# Antibody variants against a putative restriction endonuclease domain

A lone tryptophan sits on a strand of the target, a putative restriction endonuclease domain-containing protein from Gammaproteobacteria. The site around it takes in hydrophobic strand residues, a helix and several loops, and the binder is an antibody Fv. Every structure and every effect on binding described here is computed rather than measured.

Target: MIALLLIEVADSSYRYDQKTKIPLYARHSIAEVWLFDLTHQSVEVYNAPQPSGYSQRQIARAGQQLSPRLLPKVVVNLTELFEP

Starting Fv: VH: EVQLQESGPSLVKPSQTLSLTCSVTGDTRRLLYLSWIRKFPGNKLEYMGYIPLFGYADYHPSLKSRISITRDTSKNQYYLQLNSVTTEDTATYYCASTFLRVWGAGTTVTVSS VL: DIVLTQSPATLSVTPGDSVSLSCRASQSVVSYLHWYQQKSHESPRLLIKYASTLVSGIPSRFSGSGSGTDFTLSINSVETEDFGMYFCQQSLLRPWTFGGGTKLEIK

Predicted starting complex, target first:
């Protein structure tokens, strides 16, 4: 089983998901994970999984656009998602 | 919060495609994905899949070959299609918001000749 | 798939009794275990998230405990509006799965 992109959404569980789910996904070789943080209105993008965790991480916020690594023609506008 | 309401046929014949609509009203700011869940006779619940705002749906592996979840953002509607149904697909179908916090009222679908 | 096994299947009690409902997972779900109530002819309602966090608006007589594979939903002094089905659900690994449910009914 190979999942190309996994979307996680956190409300009050953000740090919990960072500590628990993200490492678990890396161990299962999930190629790319987006963790939406509703509280801080940001998206963490994790790539390059290794047994010890993801080796690449970036943060994006309102005003930016994101595309999945393996689906580059899909464009997500973060401003619309994080409108108060 | 959002309000969710499922609609569609209550009776579908075997081998046909089941098509359901989830209509969304209210405050959609926190609706980051919409899920479909079904409850079989005997009270067994099955998470069928979900679709995030940008349309990359994810499905239960046992349904992947015959399920489609889509949306029309201009209408605030989400759709479930389940192809090639059998009597085992008889269930009450629900849509649910992010974190399964809000569920629709559910719609009962019977698959029968 | 992670299998969640709920017991007992049915629990008959008198209002005022205190009860505990069990959910066991086939492998650790850490604390990614949630509890729902479904009364007759209603939609499921989220009661407890992440094993022990009470959802806003849910009466304090509901509580949850456990981690890993063994989880408990407790209702202190059951009220008449509490009768119905209770389901556990895990959200650690996809596909997300539900337990088979416990029916809480009046004795």
């Amino acid at each position: 089983m190979i999942a190309l992109l996994l979307i996680e959404v956190a409300d009050s569980s953000y740090r919990y998901d960072q500590k628990t789910k993200i490492p678990l996904y890396a161990r299962h070789s999930i190629a790319e994970v987006w963790l939406f943080d509703l509280t801080h209105q940001s998206v963490e993008v994790y790539n390059a999984p290794q047994p010890s965790g993801y080796s690449q991480r970036q943060i994006a916020r309102a005003g930016q656009q994101l595309s999945p690594r393996l689906l580059p023609k899909v464009v997500v506008n973060l401003t619309e998602l994080f409108e108060p | 919060e959002v309000q969710l309401q499922e609609s569609g046929p209550s009776l579908v014949k075997p081998s046909q495609t089941l098509s359901l609509t989830c209509s969304v009203t209210g405050d959609t700011r926190r609706l980051l994905y919409l899920s479909w869940i079904r409850k079989f006779p005997g009270n067994k619940l099955e998470y069928m899949g979900y679709i995030p705002l940008f349309g990359y749906a994810d499905y239960h592996p046992s349904l992947k070959s015959r399920i489609s979840i889509t949306r029309d953002t201009s209408k605030n509607q989400y759709y479930l299609q389940l192809n090639s149904v059998t009597t085992e697909d008889t269930a009450t179908y629900y849509c649910a918001s992010t974190f399964l916090r809000v569920w629709g009222a559910g719609t009962t679908v019977t698959v029968s000749s | 798939d992670i299998v969640l096994t709920q017991s007992p299947a049915t629990l008959s009690v008198t209002p005022g009794d205190s009860v505990s409902l069990s959910c066991r997972a086939s492998q650790s779900v850490v604390s990614y275990l949630h509890w729902y109530q479904q009364k007759s002819h209603e939609s499921p309602r989220l009661l407890i998230k992440y094993a022990s966090t009470l959802v806003s608006g849910i009466p304090s007589r509901f509580s949850g405990s456990g981690s890993g594979t063994d989880f408990t939903l407790s209702i202190n002094s059951v009220e008449t509006e509490d009768f119905g089905m209770y389901f556990c659900q895990q959200s650690l690994l996809r596909p997300w799965t539900f337990g088979g449910g416990t029916k809480l009914e009046i004795k």

Numbering is sequential along each chain. H: and L: mark the antibody's heavy and light chains, while target residues, such as that tryptophan, W34, have no prefix. Each trial alters the baseline, the best design so far, and is compared with it.

Trial 1. H:R29K, in CDR-H1, is predicted to be neutral. Arginine rests against the terminal P84, whereas lysine only grazes L81 and E83. Both are long and positive, which may make them interchangeable. The baseline stays.

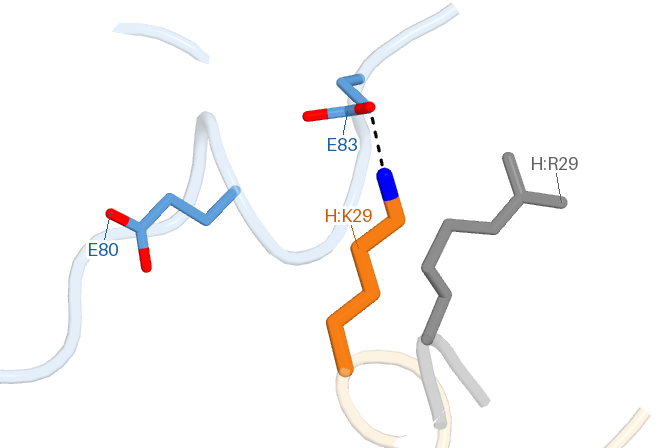
H:R29K near E80 and E83, with the old binder laid onto the new pose, the old side chain gray, the new one orange and target residues blue. Throughout, dashed lines are the polar contacts of just the one model drawn; only those that persist from model to model count as bonds in the text.

Trial 2. H:Y33S is expected to hurt. This CDR-H1 tyrosine lies against V9, and with serine the model finds no reliable placement for the antibody. Serine is probably too small to cover the hydrophobic valine, so tyrosine remains.

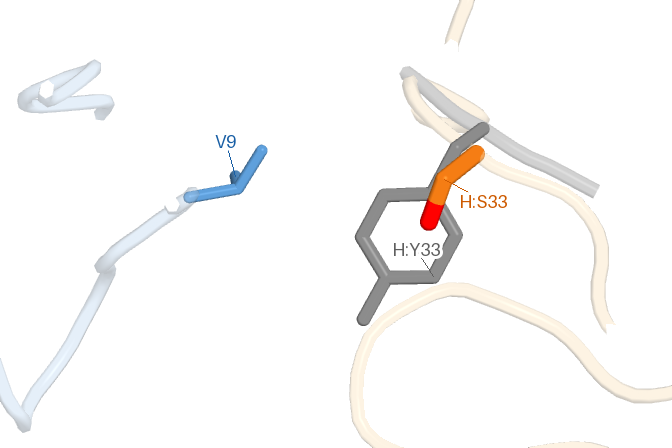
H:Y33S beside target V9.

Trial 3. L:V30Y is predicted to be beneficial and enters the baseline. Both side chains contact the helix at T20 from CDR-L1. The ring may cover more surface, but the unchanged contact does not itself explain the gain.

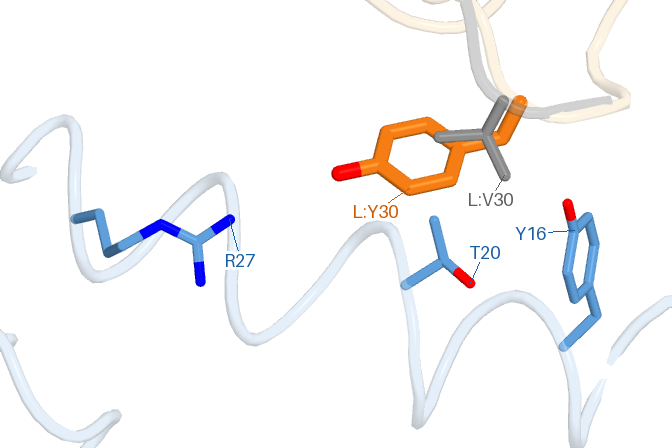
L:V30Y with target Y16, T20 and R27.

Trial 4. H:L32T/H:F99V is expected to hurt badly, and neither change is kept. In the baseline, H:L32 of CDR-H1 touches V9 and L38, while H:F99 of CDR-H3 spans V9, A10, D11 and L38. The variant cannot be placed with confidence. Shrinking both residues may strip this shared patch of cover, though their effects cannot be separated.

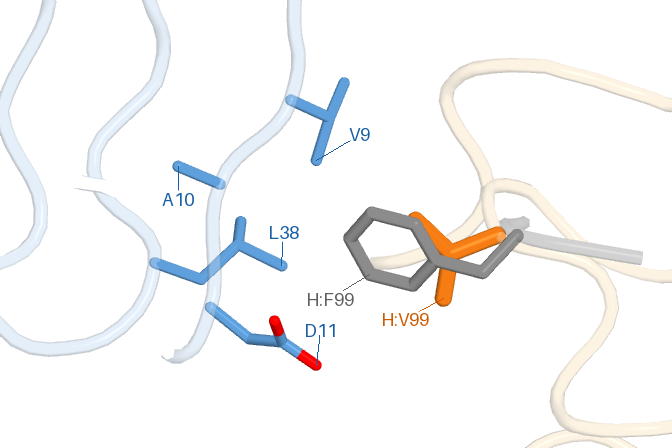
H:F99V with target V9, A10, D11 and L38.

Trial 5. L:Y50F, in CDR-L2, is predicted to be neutral. Phenylalanine still leans on S13 but lacks the hydroxyl that hydrogen-bonds to it. That bond seems to add little, perhaps because water can replace it. The baseline keeps tyrosine.

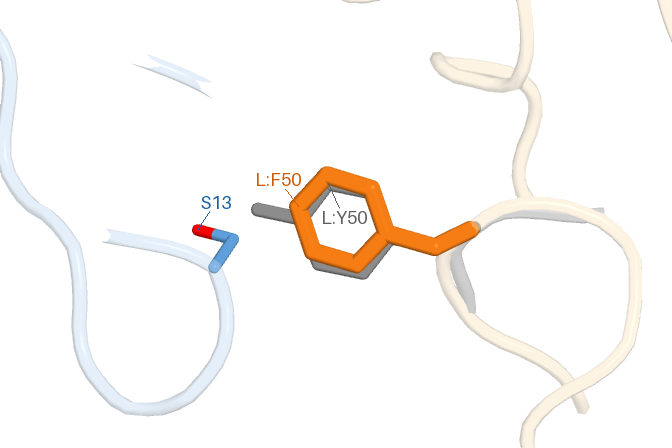
L:Y50F beside target S13.

Trial 6. H:R29N is predicted to be deleterious and is dropped. Contact with P84 gives way to a faint brush with E80 and L81. Since lysine is tolerated, length or positive charge may matter near the target's acidic tail.

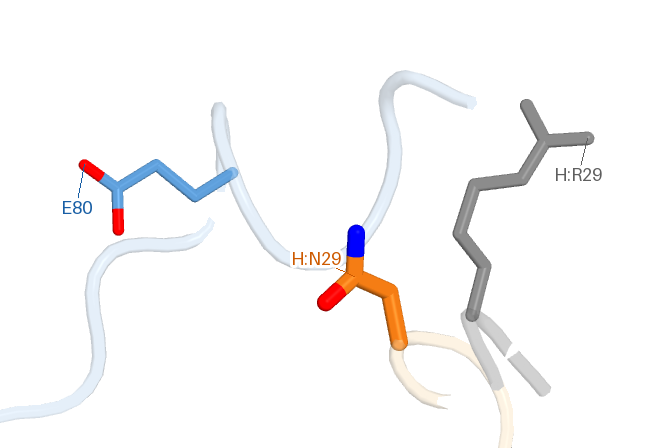
H:R29N near target E80, with the old binder laid onto the new pose.

Trial 7. L:Y32I is expected to hurt severely. The CDR-L1 tyrosine nestles against Y16, D17, T20 and K21 and hydrogen-bonds to D17, while isoleucine yields no dependable complex. A branched aliphatic group offers neither a flat ring nor a hydroxyl, a likely reason for the loss. Tyrosine stays.

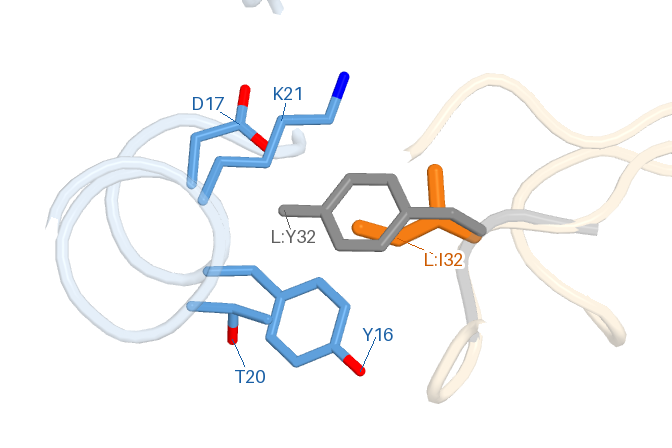
L:Y32I laid onto the earlier pose, with target Y16, D17, T20 and K21.

Trial 8. L:L92E, in CDR-L3, is predicted to be deleterious and is set aside. Leucine meets L24, but the variant docks differently, with the glutamate residue hydrogen-bonding to S13 and, through its backbone, to S12. The shift suggests that a charge sits poorly against the nonpolar L24.

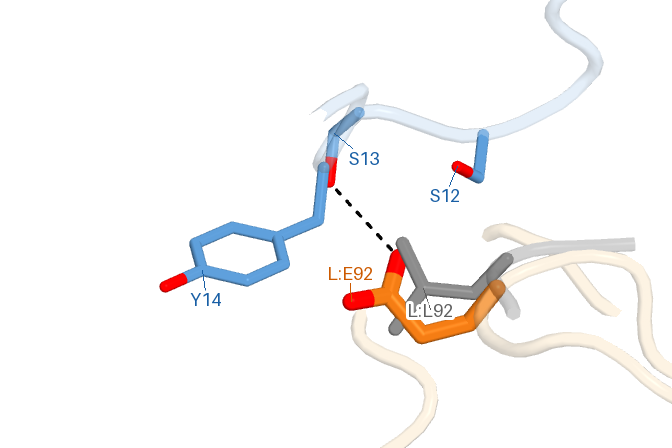
L:L92E near target S12, S13 and Y14, with the old binder laid onto the new pose.

Trial 9. H:F99W is expected to make little difference, leaving the baseline as it is. Tryptophan retains the contacts with V9, A10, D11 and L38 and adds a hydrogen bond to the V9 backbone. The cost of fitting a larger ring may offset that bond.

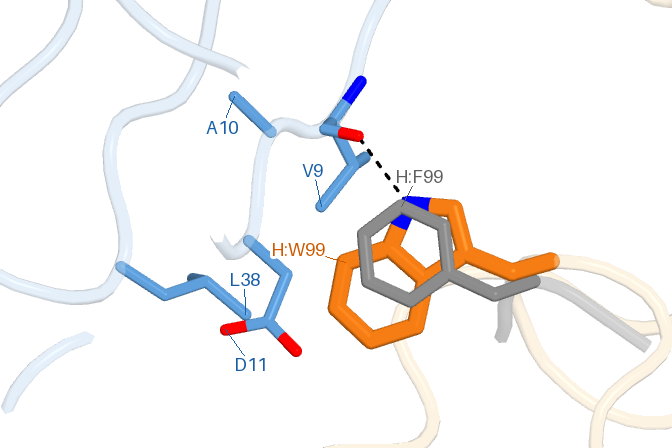
H:F99W with target V9, A10, D11 and L38.

Trial 10. H:L53F is expected to help and is carried forward. From CDR-H2, leucine reaches only L81, whereas phenylalanine also meets F36 and V76. The larger ring probably fills this hydrophobic patch more fully, with F36 as an aromatic partner.

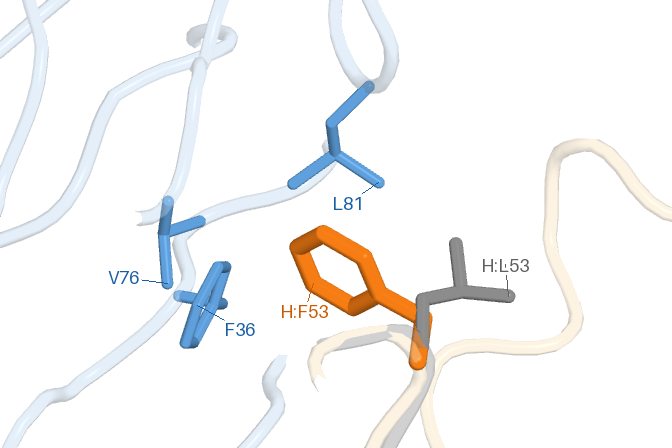
H:L53F among target F36, V76 and L81.

Trial 11. H:D58Q/L:L93F is predicted to be beneficial, and both changes join the baseline. In CDR-H2, aspartate has no stable partner, but the longer glutamine hydrogen-bonds to the backbone of target L5. In CDR-L3, phenylalanine extends leucine's contact with L24 to Y25 and H28, and neighboring L:L92 gains contact with K21. H:F54 meanwhile loses touch with L5. Either change, or both, could account for the gain.

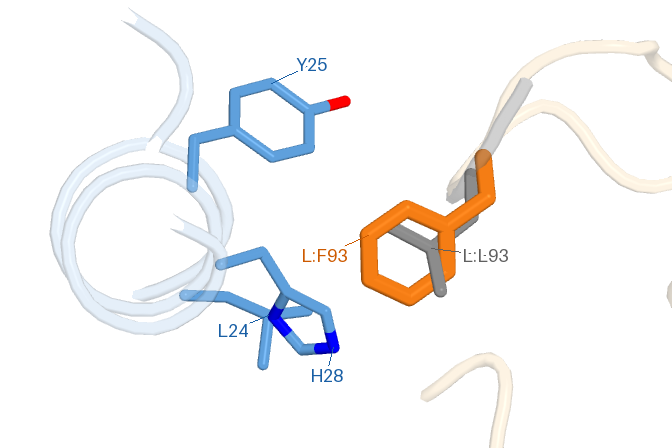
L:L93F with target L24, Y25 and H28.

Trial 12. L:Y32M is predicted to be strongly deleterious and is not kept. Methionine holds on to K21 alone, giving up Y16, T20 and the hydrogen bond to D17. Across the interface, H:Y33 loses V9 and H:F99 loses A10 and D11, although H:F54 regains L5. Together with the isoleucine result, this suggests that hydrophobicity is not enough and that the tyrosine helps seat the whole Fv.

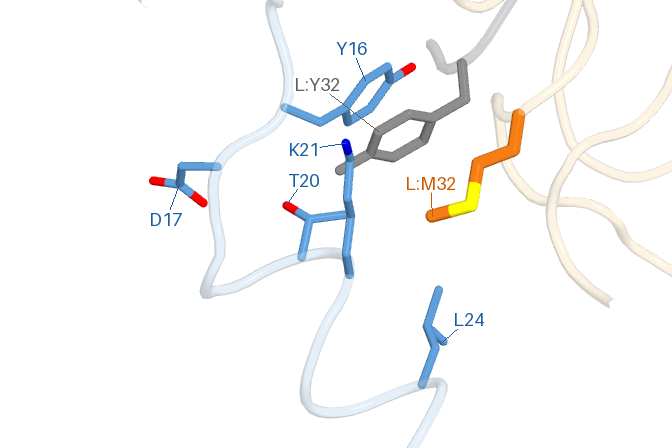
L:Y32M with target Y16, D17, T20, K21 and L24.

Trial 13. L:F93D is expected to hurt greatly. Where the ring covers L24, Y25 and H28, aspartate makes no lasting contact. L:L92 also loses K21 and its backbone hydrogen bond to Y25. A short, charged side chain seems to loosen this part of CDR-L3 from the helix, so phenylalanine remains.

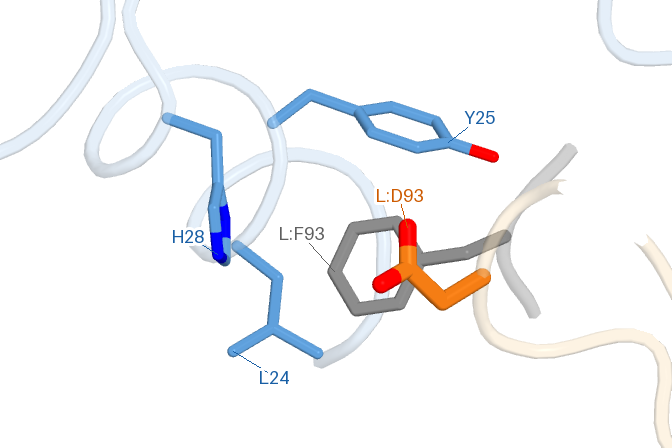
L:F93D with target L24, Y25 and H28.

Trial 14. L:L92E, repeated on the current baseline, is now predicted to be strongly deleterious. Leucine here touches K21 and L24 and bonds through its backbone to Y25, while the glutamate variant has no convincing docked arrangement. Burying a carboxylate is probably costly even with K21 nearby. The baseline is unchanged.

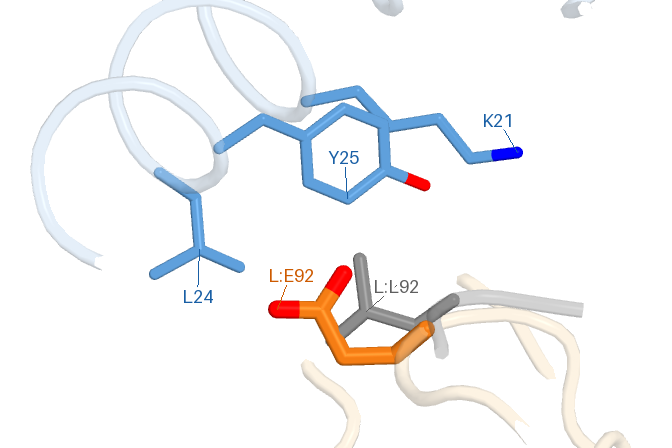
L:L92E laid onto the earlier pose, with target K21, L24 and Y25.

Trial 15. L:L92K is also expected to hurt badly and is discarded. Leucine's contacts with K21, L24 and Y25 again give way to an uncertain complex. Since both charges fare poorly, the position appears to need a nonpolar side chain.

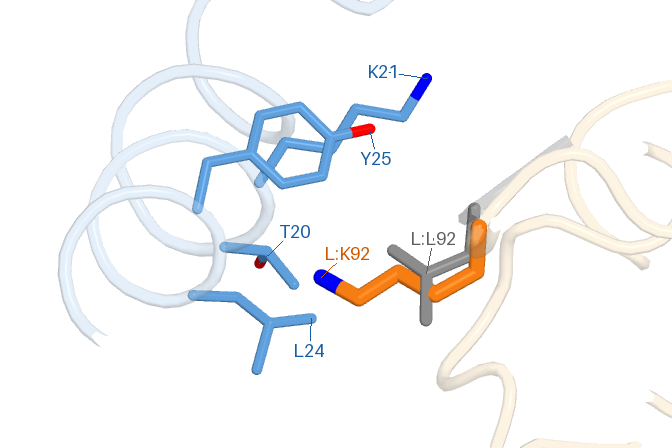
L:L92K laid onto the earlier pose, with target T20, K21, L24 and Y25.

Trial 16. H:F99N is predicted to be beneficial and becomes part of the baseline. Asparagine trades the ring's packing against V9, A10, D11 and L38 for a hydrogen bond to the V9 backbone. In the framework, H:P61 now touches M1, and L:K49 recovers a salt bridge to D11 seen in the starting design. Tryptophan also bonds to V9 without a gain, so the advantage may lie in doing so with a small polar group that leaves room around D11.

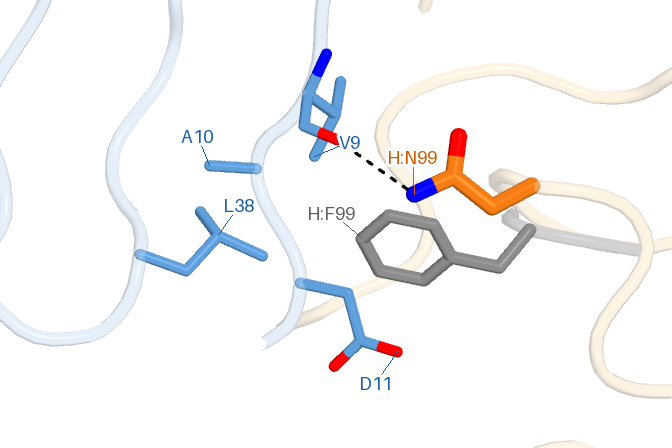
H:F99N with target V9, A10, D11 and L38.

Trial 17. H:R29K, on this baseline, is again predicted to be neutral. Arginine now only skims L81 and E83, and lysine forms a salt bridge with E83. However, H:R30 loses contact with L38 and H:P61 with M1, which may cancel any benefit. Arginine is retained.

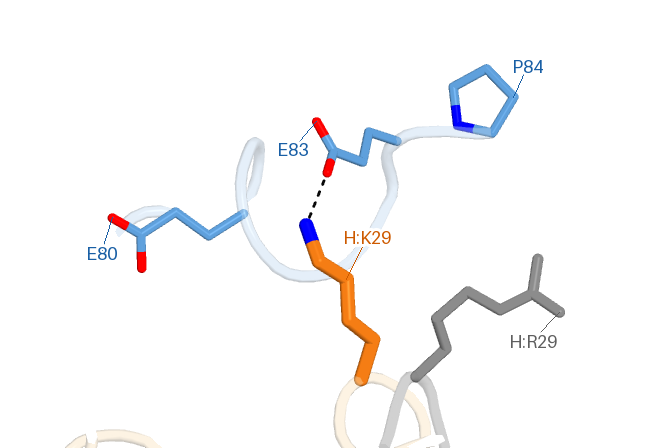
H:R29K with target E80, E83 and P84.

The best design overall carries H:L53F/H:D58Q/H:F99N and L:V30Y/L:L93F. It is predicted to be far better than the start, and its interface is modelled with confidence.

Final Fv: VH: EVQLQESGPSLVKPSQTLSLTCSVTGDTRRLLYLSWIRKFPGNKLEYMGYIPFFGYAQYHPSLKSRISITRDTSKNQYYLQLNSVTTEDTATYYCASTNLRVWGAGTTVTVSS VL: DIVLTQSPATLSVTPGDSVSLSCRASQSVYSYLHWYQQKSHESPRLLIKYASTLVSGIPSRFSGSGSGTDFTLSINSVETEDFGMYFCQQSLFRPWTFGGGTKLEIK

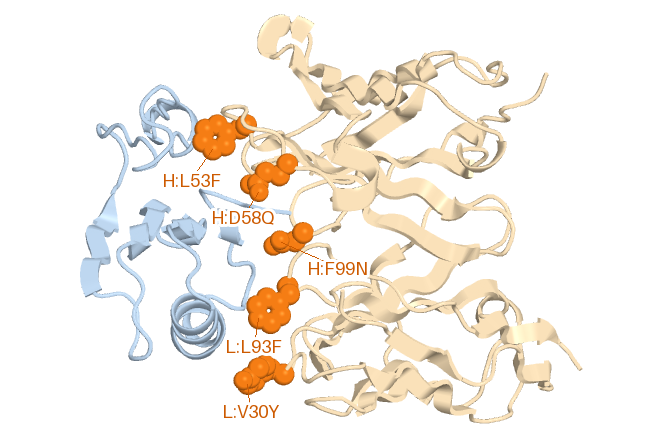
The final complex, with the target pale blue, the binder pale orange and side chains that differ from the start as orange spheres.

Along the target's helix, the predictions favor aromatic and nonpolar light-chain residues: tyrosine at L:32 with its bond to D17, leucine at L:92, phenylalanine at L:93 and tyrosine at L:30. Over the strands and the adjoining hydrophobic patch, they favor rings at H:33 and H:53. These sit alongside H:L32, H:Y56 and the W34 partner H:F54, none of which is tested alone. At the exposed backbone they favor amides: asparagine at H:99 and, less certainly because it is never isolated, glutamine at H:58.

Arginine and lysine serve about equally at H:29, as do tyrosine and phenylalanine at L:50. The predictions argue against either charge at L:92, aspartate at L:93, aliphatic replacements at L:32, short polar residues at H:29 or H:33, and threonine at H:32 paired with valine at H:99.